Scientist: What is the target, and which part of it does the binder face?

Colleague: It is the bacterial ATP synthase subunit delta, possibly one domain of it. The site combines helix residues, among them Glu26, Ile27, Ser30, Asn31, Glu34, Gly65 and Ile66, with a loop running from Phe67 to His71. It offers greasy patches, exposed loop backbone and the negative charge of Glu34.

Scientist: These are the starting sequences, with residues numbered straight along each chain.
Target: MTGDLSVARRYASALFAVAKKRGEVEIVASNLKEVAETVDGSRQLAGVLHNPLLPREKKRAILHGIFGSVHADVEKFLFLVVEKDRAILLPQIVGEFNRLVDEFRGEADGEVVSAVALSAAQIESLQRSLQARFGVKVRLQARVEPEILGGLIVRVGDKQIDGSVASKLRALSEQLKRVKVA
Starting nanobody: DVQLVESGGGLVQPGGSLRLSCAASGRTYRTIIMGWFRQAPGKAREFVVAISYKGDTKDAVSLEGRFTISRDNAKNTVYLQINSLRPEDTAVYYCASAKSVLNPSLIREEDFAYWGQGTLVTVSS

Structure prediction before any mutation:
Amino acid sequence: MTGDLSVARRYASALFAVAKKRGEVEIVASNLKEVAETVDGSRQLAGVLHNPLLPREKKRAILHGIFGSVHADVEKFLFLVVEKDRAILLPQIVGEFNRLVDEFRGEADGEVVSAVALSAAQIESLQRSLQARFGVKVRLQARVEPEILGGLIVRVGDKQIDGSVASKLRALSEQLKRVKVA
Amino acid sequence: DVQLVESGGGLVQPGGSLRLSCAASGRTYRTIIMGWFRQAPGKAREFVVAISYKGDTKDAVSLEGRFTISRDNAKNTVYLQINSLRPEDTAVYYCASAKSVLNPSLIREEDFAYWGQGTLVTVSS
């Protein structure tokens, strides 16, 4: 089986789920990066964590003593990794966690403008359509602007899709000016 | 990306007390360790005290416990209570922060990446 990577993904996904649920993705990511860099920069620390003969209680005490300022959820996670003898996988776990964070940060912010308030179901449907079109999840904030008369204006990053009735009426008016005058 | 603003400095008499404050804003998840340094006229900047997000502290031994640090994580603010002030405590006091996850006892001055502008404490006789 793809055992090491598959295991690493499970650990990373579990930590990411906790961090996302608690609104702590950025602090957990920052803490985990600092831990990983410290372990990678010290053959002695890495050797201690990877030593199967060292009691898990000693490994936890060493982690606690060195990383005394780490976020509690990250500390608990490190203790779990040590308890399950997965410290050798820490680089892969951190790599998979960072990939999840990159996907999370790759969510796009957007705005939808409508003439009347949109329901939650309408917003969700629009988010699915935008995800299909742009390839990323779009977090929409809704704004009501009666001046568009109807339809939607959607902004995602630098891009705008103007499906408003006001815009369509302007386009039709310009088309009628060009047609049949001659 | 982290801004630190000190306040509470001023002129005090020997034997008096003063409470300094340092408010953090911006990416405050990078203020895992916060600390105080001071620089007397004509002297090198020196470490005073630091505190982690969890409340663990490191004090400069030479200050004999006269300096007490505390923090309020909800307000992203750290405090320095200075008691039994002496003329040699006259200095600009700087707030600093580090994103390090290490125990405060292992932190070096170079790990503090963000610095305030400082607040002057003058102790006169």

Colleague: Everything here is computed, not measured: the complexes are modelled, and binding is judged from those models and their interface scores. In the starting model, CDR3 does most of the work. Val101, Leu102 and Asn103 pair with the target's backbone, while CDR1 and CDR2 touch the loop around Ser69.

Scientist: I need a binder at least as good as the incumbent, which for now is the starting design. Does the V101L variant, in CDR3, clear that bar?

Colleague: No, it is predicted to fall far short, so the incumbent stays. Val101 packs against the target's Asn31, Glu34, Phe67 and Val70, and its backbone bonds with Gly68, Ser69 and Val70. With Leu101 the model no longer settles on a reliable pose. Leucine is just as greasy but larger, so the likely problem is room.

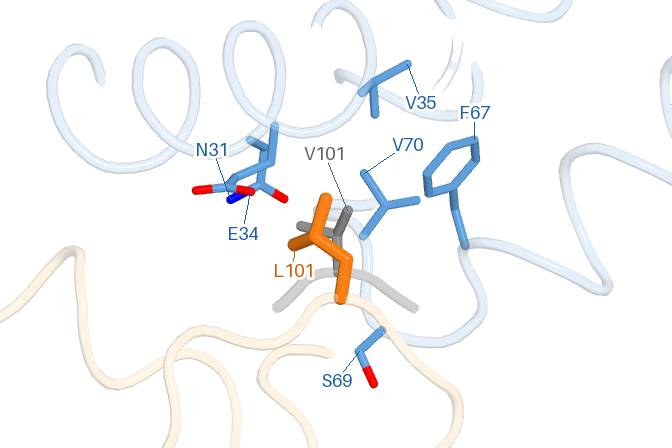
Close-up of V101L, with the old side chain in gray, the new one in orange and target residues Asn31, Glu34, Val35, Phe67, Ser69 and Val70 in blue. Throughout, dashed lines are the polar contacts of just the one model drawn; only those that persist from model to model count as bonds in the text.

Scientist: Verdict on N103S, also in CDR3?

Colleague: Neutral, by prediction; the incumbent is kept. Asn103 meets the target through backbone-to-backbone hydrogen bonding with Ile66. Ser103 keeps that and adds side-chain hydrogen bonds to the backbone of Gly65 and Gly68. The extra bonds bring no predicted gain. Since the shared contact is made by backbone, the side chain may matter less here.

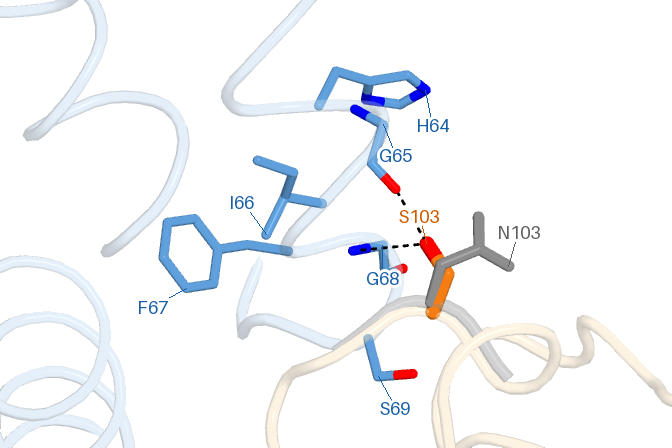
Close-up of N103S with target residues His64, Gly65, Ile66, Phe67, Gly68 and Ser69.

Scientist: If you can, please tell me: with the S100D variant, does the binder become less sticky toward the target?

Colleague: Yes, much less sticky, according to the predictions, and Ser100 stays. That CDR3 serine only grazes the target's Glu34 and Ser69. Asp100 leaves the model without a dependable pose, so its contacts can't be read. A plausible reason is charge: aspartate would put a second negative group near Glu34.

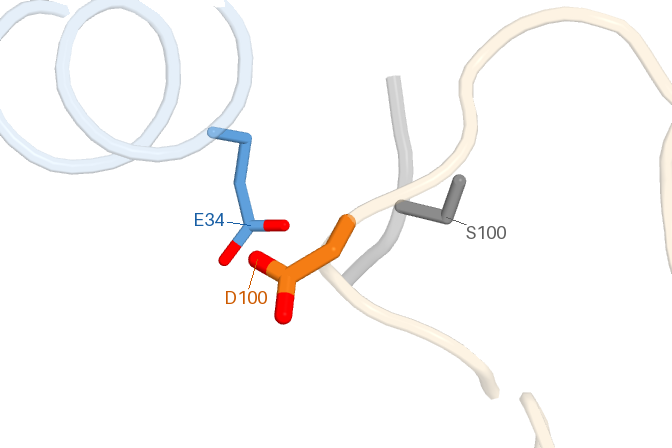
Close-up of S100D, laid onto the earlier design's pose, with target residue Glu34.

Scientist: Does the S100Y variant match or beat the incumbent?

Colleague: No, it is expected to fall far short, and the incumbent is unchanged. The starting point is the same small serine, lightly touching Glu34 and Ser69. Tyr100 adds no charge, yet the pose is again uncertain. Here size is the likelier culprit, as a large aromatic ring replaces one of the smallest side chains.

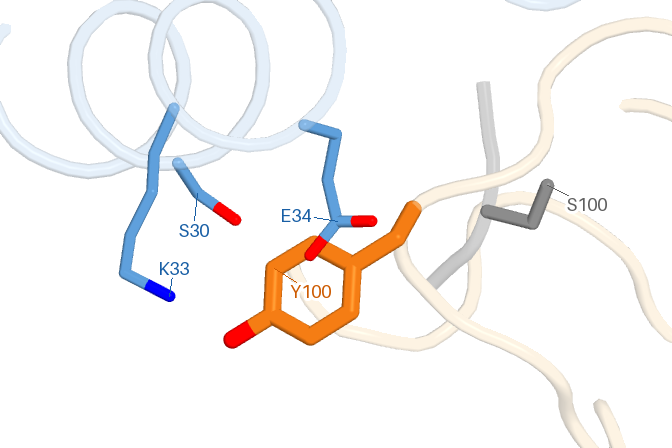
Close-up of S100Y, laid onto the earlier design's pose, with target residues Ser30, Lys33 and Glu34.

Scientist: Verdict on S52N, in CDR2?

Colleague: Beneficial: it is predicted to bind better, and it becomes the incumbent. Ser52 makes only slight contact with the target's Ser69. Asn52 packs on Ser69, hydrogen-bonds to it, and also bonds to the backbone of Gly68. Nearby, the binder's Tyr53 now packs on Ser69 and Lys54 bonds to Gly68's backbone. Asparagine's longer polar side chain probably suits this exposed loop better than serine's.

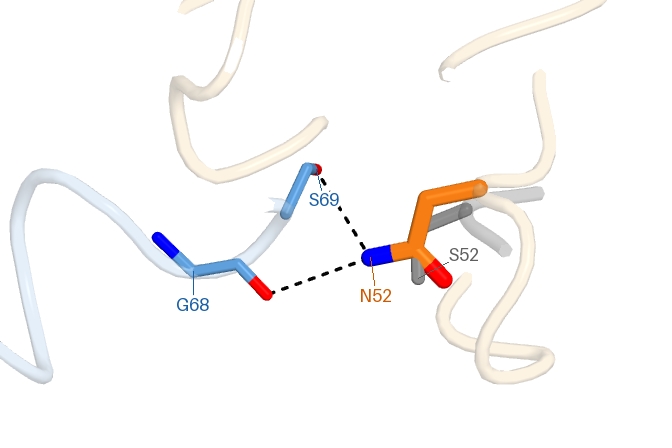
Close-up of S52N with target residues Gly68 and Ser69.

Scientist: With the I32S variant, in CDR1, is the binder less sticky toward the target?

Colleague: Yes, the models make it less sticky, so the incumbent with Asn52 is retained. Ile32 packs on the target's Ser69, whereas Ser32 has no lasting contact. The binder's Tyr29 also loses its packing on Glu26, Ile27 and Ser30. Lys54 gains a salt bridge with Glu75, and Val101 a backbone hydrogen bond to Glu34, but neither rescues the prediction. Serine is probably too small and polar to replace isoleucine's greasy surface.

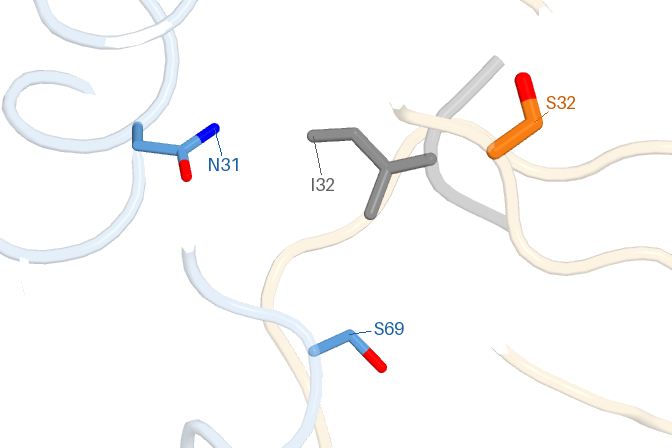
Close-up of I32S with target residues Asn31 and Ser69.

Scientist: Back in CDR2, does the N52H variant at least equal the incumbent?

Colleague: No, it is predicted to be far worse, and Asn52 stays. Asn52 packs on Ser69 and hydrogen-bonds to both Ser69 and the backbone of Gly68. With His52, the model can't place the complex with confidence. Histidine is polar too, so polarity alone doesn't seem to be enough; its bulkier ring may fit poorly.

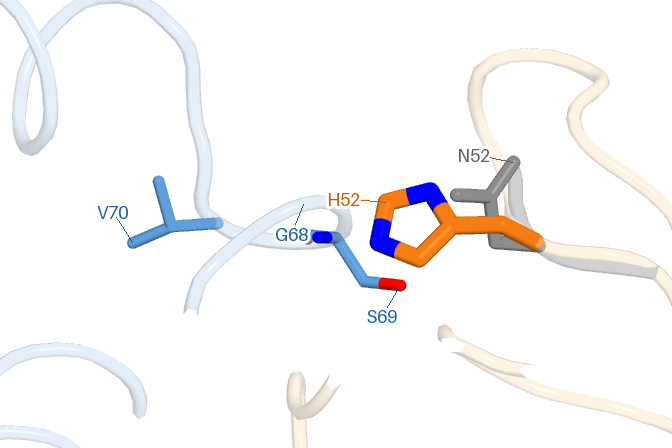
Close-up of N52H, laid onto the earlier design's pose, with target residues Gly68, Ser69 and Val70.

Scientist: Verdict on N52L?

Colleague: Detrimental, and heavily so in the predictions; the incumbent remains. The same Asn52 contacts with Gly68 and Ser69 are at stake, and Leu52 yields no trustworthy pose. Leucine is close to asparagine in size, but its side chain can't hydrogen-bond, which probably leaves the polar loop unsatisfied.

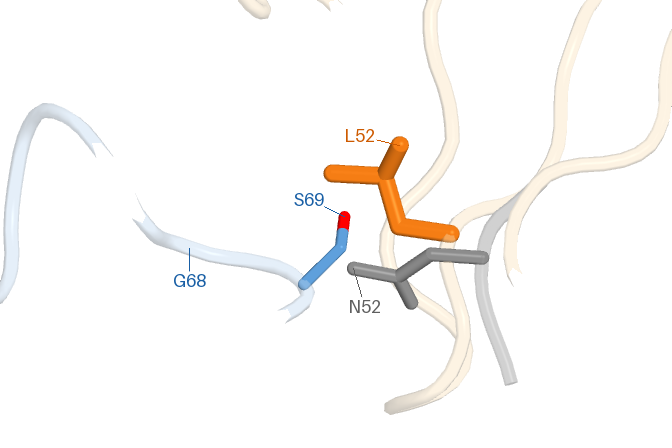
Close-up of N52L, laid onto the earlier design's pose, with target residues Gly68 and Ser69.

Scientist: Turning to CDR3, does the L102P variant make the binder less sticky?

Colleague: Yes, far less sticky by prediction, so Leu102 is kept. Leu102 packs on the target's Ile66 and Phe67, and its backbone hydrogen-bonds to Ser69. Pro102 gives no clear pose. Proline's ring stiffens the backbone, a likely handicap where the backbone itself makes a contact.

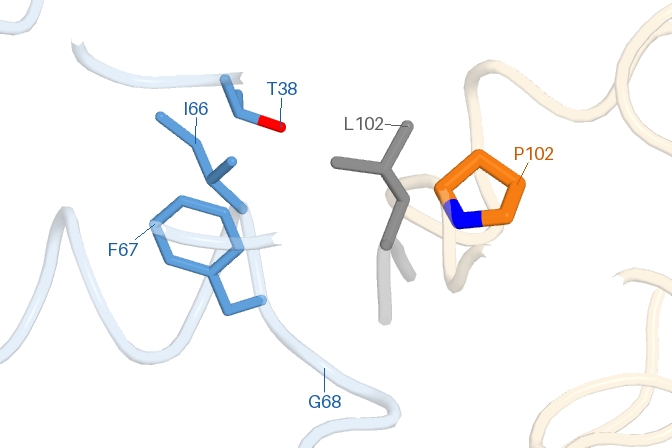
Close-up of L102P, laid onto the earlier design's pose, with target residues Thr38, Ile66, Phe67 and Gly68.

Scientist: Does R108K, towards the end of CDR3, clear the bar?

Colleague: It roughly matches the incumbent in the predictions, but isn't carried forward. Neither Arg108 nor Lys108 has a lasting contact with the target. The replacement also keeps the positive charge, so little change is unsurprising.

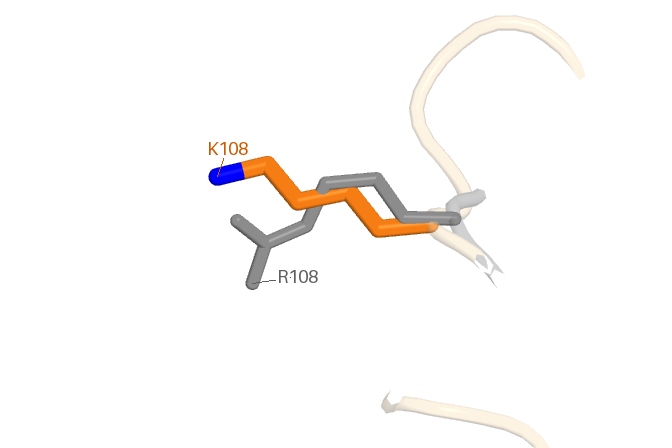
Close-up of R108K, with no target residue close enough to be drawn.

Scientist: Verdict on R30Y, in CDR1?

Colleague: Beneficial: predicted binding improves, and the incumbent now carries both Asn52 and Tyr30. The contacts don't explain why. Neither Arg30 nor Tyr30 holds on to the target. Elsewhere, the binder's Lys99 loses its packing and salt bridge with Glu34, and is no longer close to the like-charged Lys33. The replacement removes a positive charge and adds an aromatic ring, but which of these matters is unclear.

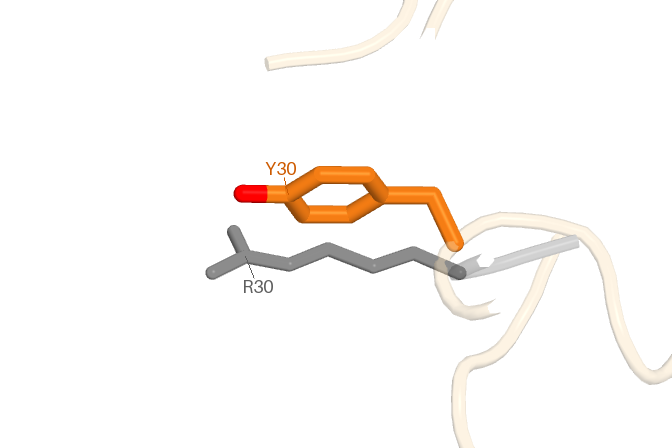
Close-up of R30Y, with the old binder laid onto the new pose and no target residue close enough to be drawn.

Scientist: With the L102F variant, does the binder lose stickiness toward the target?

Colleague: Yes, a great deal of it, by prediction, and the incumbent holds. Oddly, the contacts look richer. Phe102 keeps Leu102's packing on Ile66 and Phe67 and its backbone bond to Ser69, then adds packing on Glu34 and Thr38. Lys54 gains a salt bridge with Glu75, and Val101 a backbone bond to Glu34. The listed contacts don't account for the drop, though phenylalanine's bulk may strain the fit.

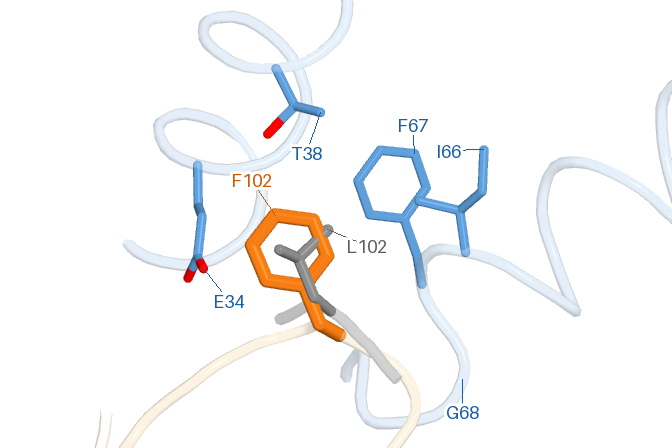
Close-up of L102F with target residues Glu34, Thr38, Ile66, Phe67 and Gly68.

Scientist: Does the N52A variant hold up against the incumbent?

Colleague: No, it is predicted to fall far behind, so Asn52 stays. Ala52 merely brushes Ser69, and the hydrogen bonds to Ser69 and Gly68's backbone are gone. The binder's Tyr53 loses its packing on Ser69 and its bond to Val70's backbone, while Lys54 loses its bond to Gly68's backbone. Lys99 packs on Glu34 again, but also sits near Lys33. Alanine is probably too short and nonpolar to hold this loop.

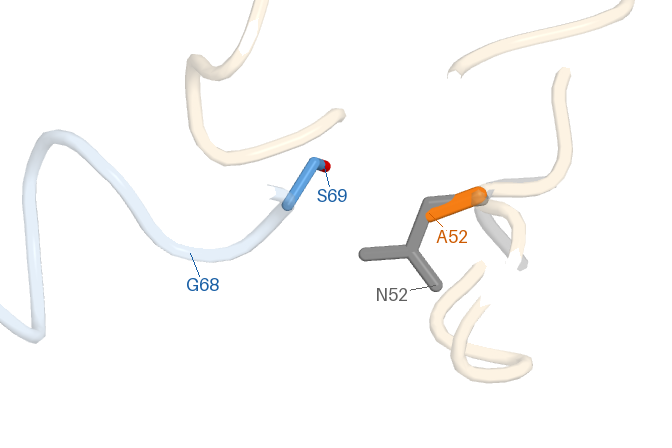
Close-up of N52A with target residues Gly68 and Ser69.

Scientist: Verdict on V101E?

Colleague: Detrimental, with a large predicted loss; Val101 remains. In the incumbent it packs on Asn31, Glu34, Phe67 and Val70 and pairs by backbone with Ser69 and Val70. Glu101 leaves no confident placement. It would bring a negative charge to a greasy spot beside the target's Glu34, a likely mismatch.

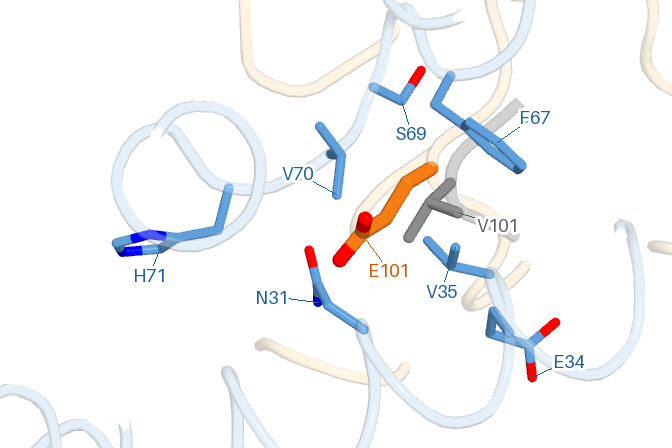
Close-up of V101E, laid onto the earlier design's pose, with target residues Asn31, Glu34, Val35, Phe67, Ser69, Val70 and His71.

Scientist: And with V101T, is the binder less sticky?

Colleague: Yes, much less so in the predictions, and the incumbent stands. Thr101 still packs on Asn31, Glu34 and Val70, keeps the backbone pairing with the loop, and even hydrogen-bonds to Glu34. What it loses is the packing on Phe67. Threonine is about valine's size but more polar, so greasy character seems to matter here as well as size.

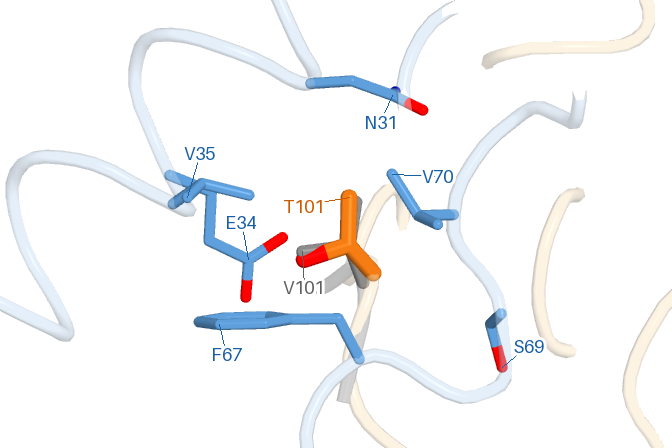
Close-up of V101T with target residues Asn31, Glu34, Val35, Phe67, Ser69 and Val70.

Scientist: Does N52S, which restores the original serine beside Tyr30, match the incumbent?

Colleague: No, it is predicted to fall far short, and Asn52 is kept. Ser52 returns to a faint touch on Ser69, without asparagine's hydrogen bonds. Tyr53's packing on Ser69 and Lys54's bond to Gly68's backbone disappear too. Serine is polar but shorter, so reach probably counts alongside polarity.

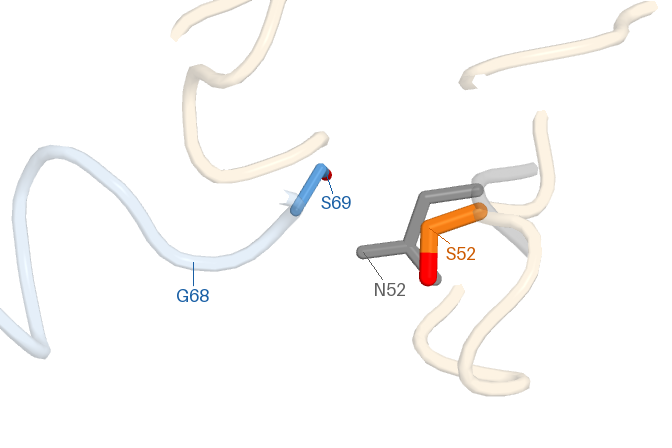
Close-up of N52S with target residues Gly68 and Ser69.

Scientist: Which design is the overall best, then?

Colleague: The one carrying R30Y/S52N. It is predicted to bind far better than the starting design, with a confidently modelled interface.
Final nanobody: DVQLVESGGGLVQPGGSLRLSCAASGRTYYTIIMGWFRQAPGKAREFVVAINYKGDTKDAVSLEGRFTISRDNAKNTVYLQINSLRPEDTAVYYCASAKSVLNPSLIREEDFAYWGQGTLVTVSS

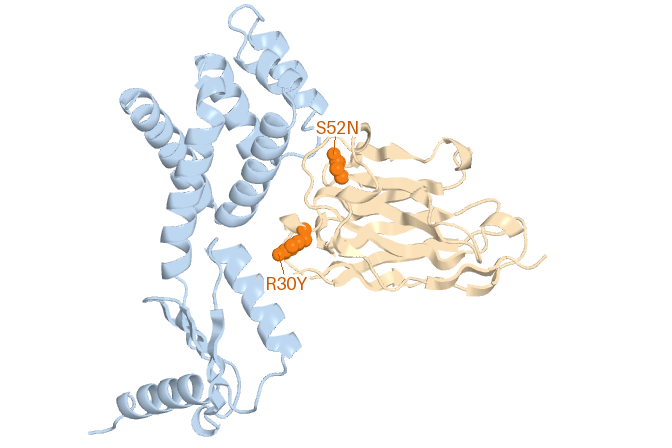
The whole final complex, with the target in pale blue, the binder in pale orange and the side chains that differ from the start as orange spheres.

Scientist: So what does this target want from a binder?

Colleague: The predictions favor a compact, greasy side chain at 101: valine, rather than the larger leucine, the charged glutamate or the more polar threonine. Position 102 favors leucine over proline or phenylalanine, to cover Ile66 and Phe67 while its backbone meets Ser69. At 52, asparagine suits the Gly68–Ser69 loop; histidine, leucine, alanine and serine all fare much worse.

Position 32 favors greasy isoleucine over serine. Position 100 seems to want something small and uncharged, since both aspartate and tyrosine fail there. Asparagine and serine are about equal at 103, as are arginine and lysine at 108. Tyrosine beats arginine at 30, for reasons the contacts don't show.

Avoid adding bulk or negative charge where CDR3 sits against Glu34, and don't judge a variant by its number of contacts. L102F gains several and is still predicted to be far worse. Whether any of these designs really binds remains unknown.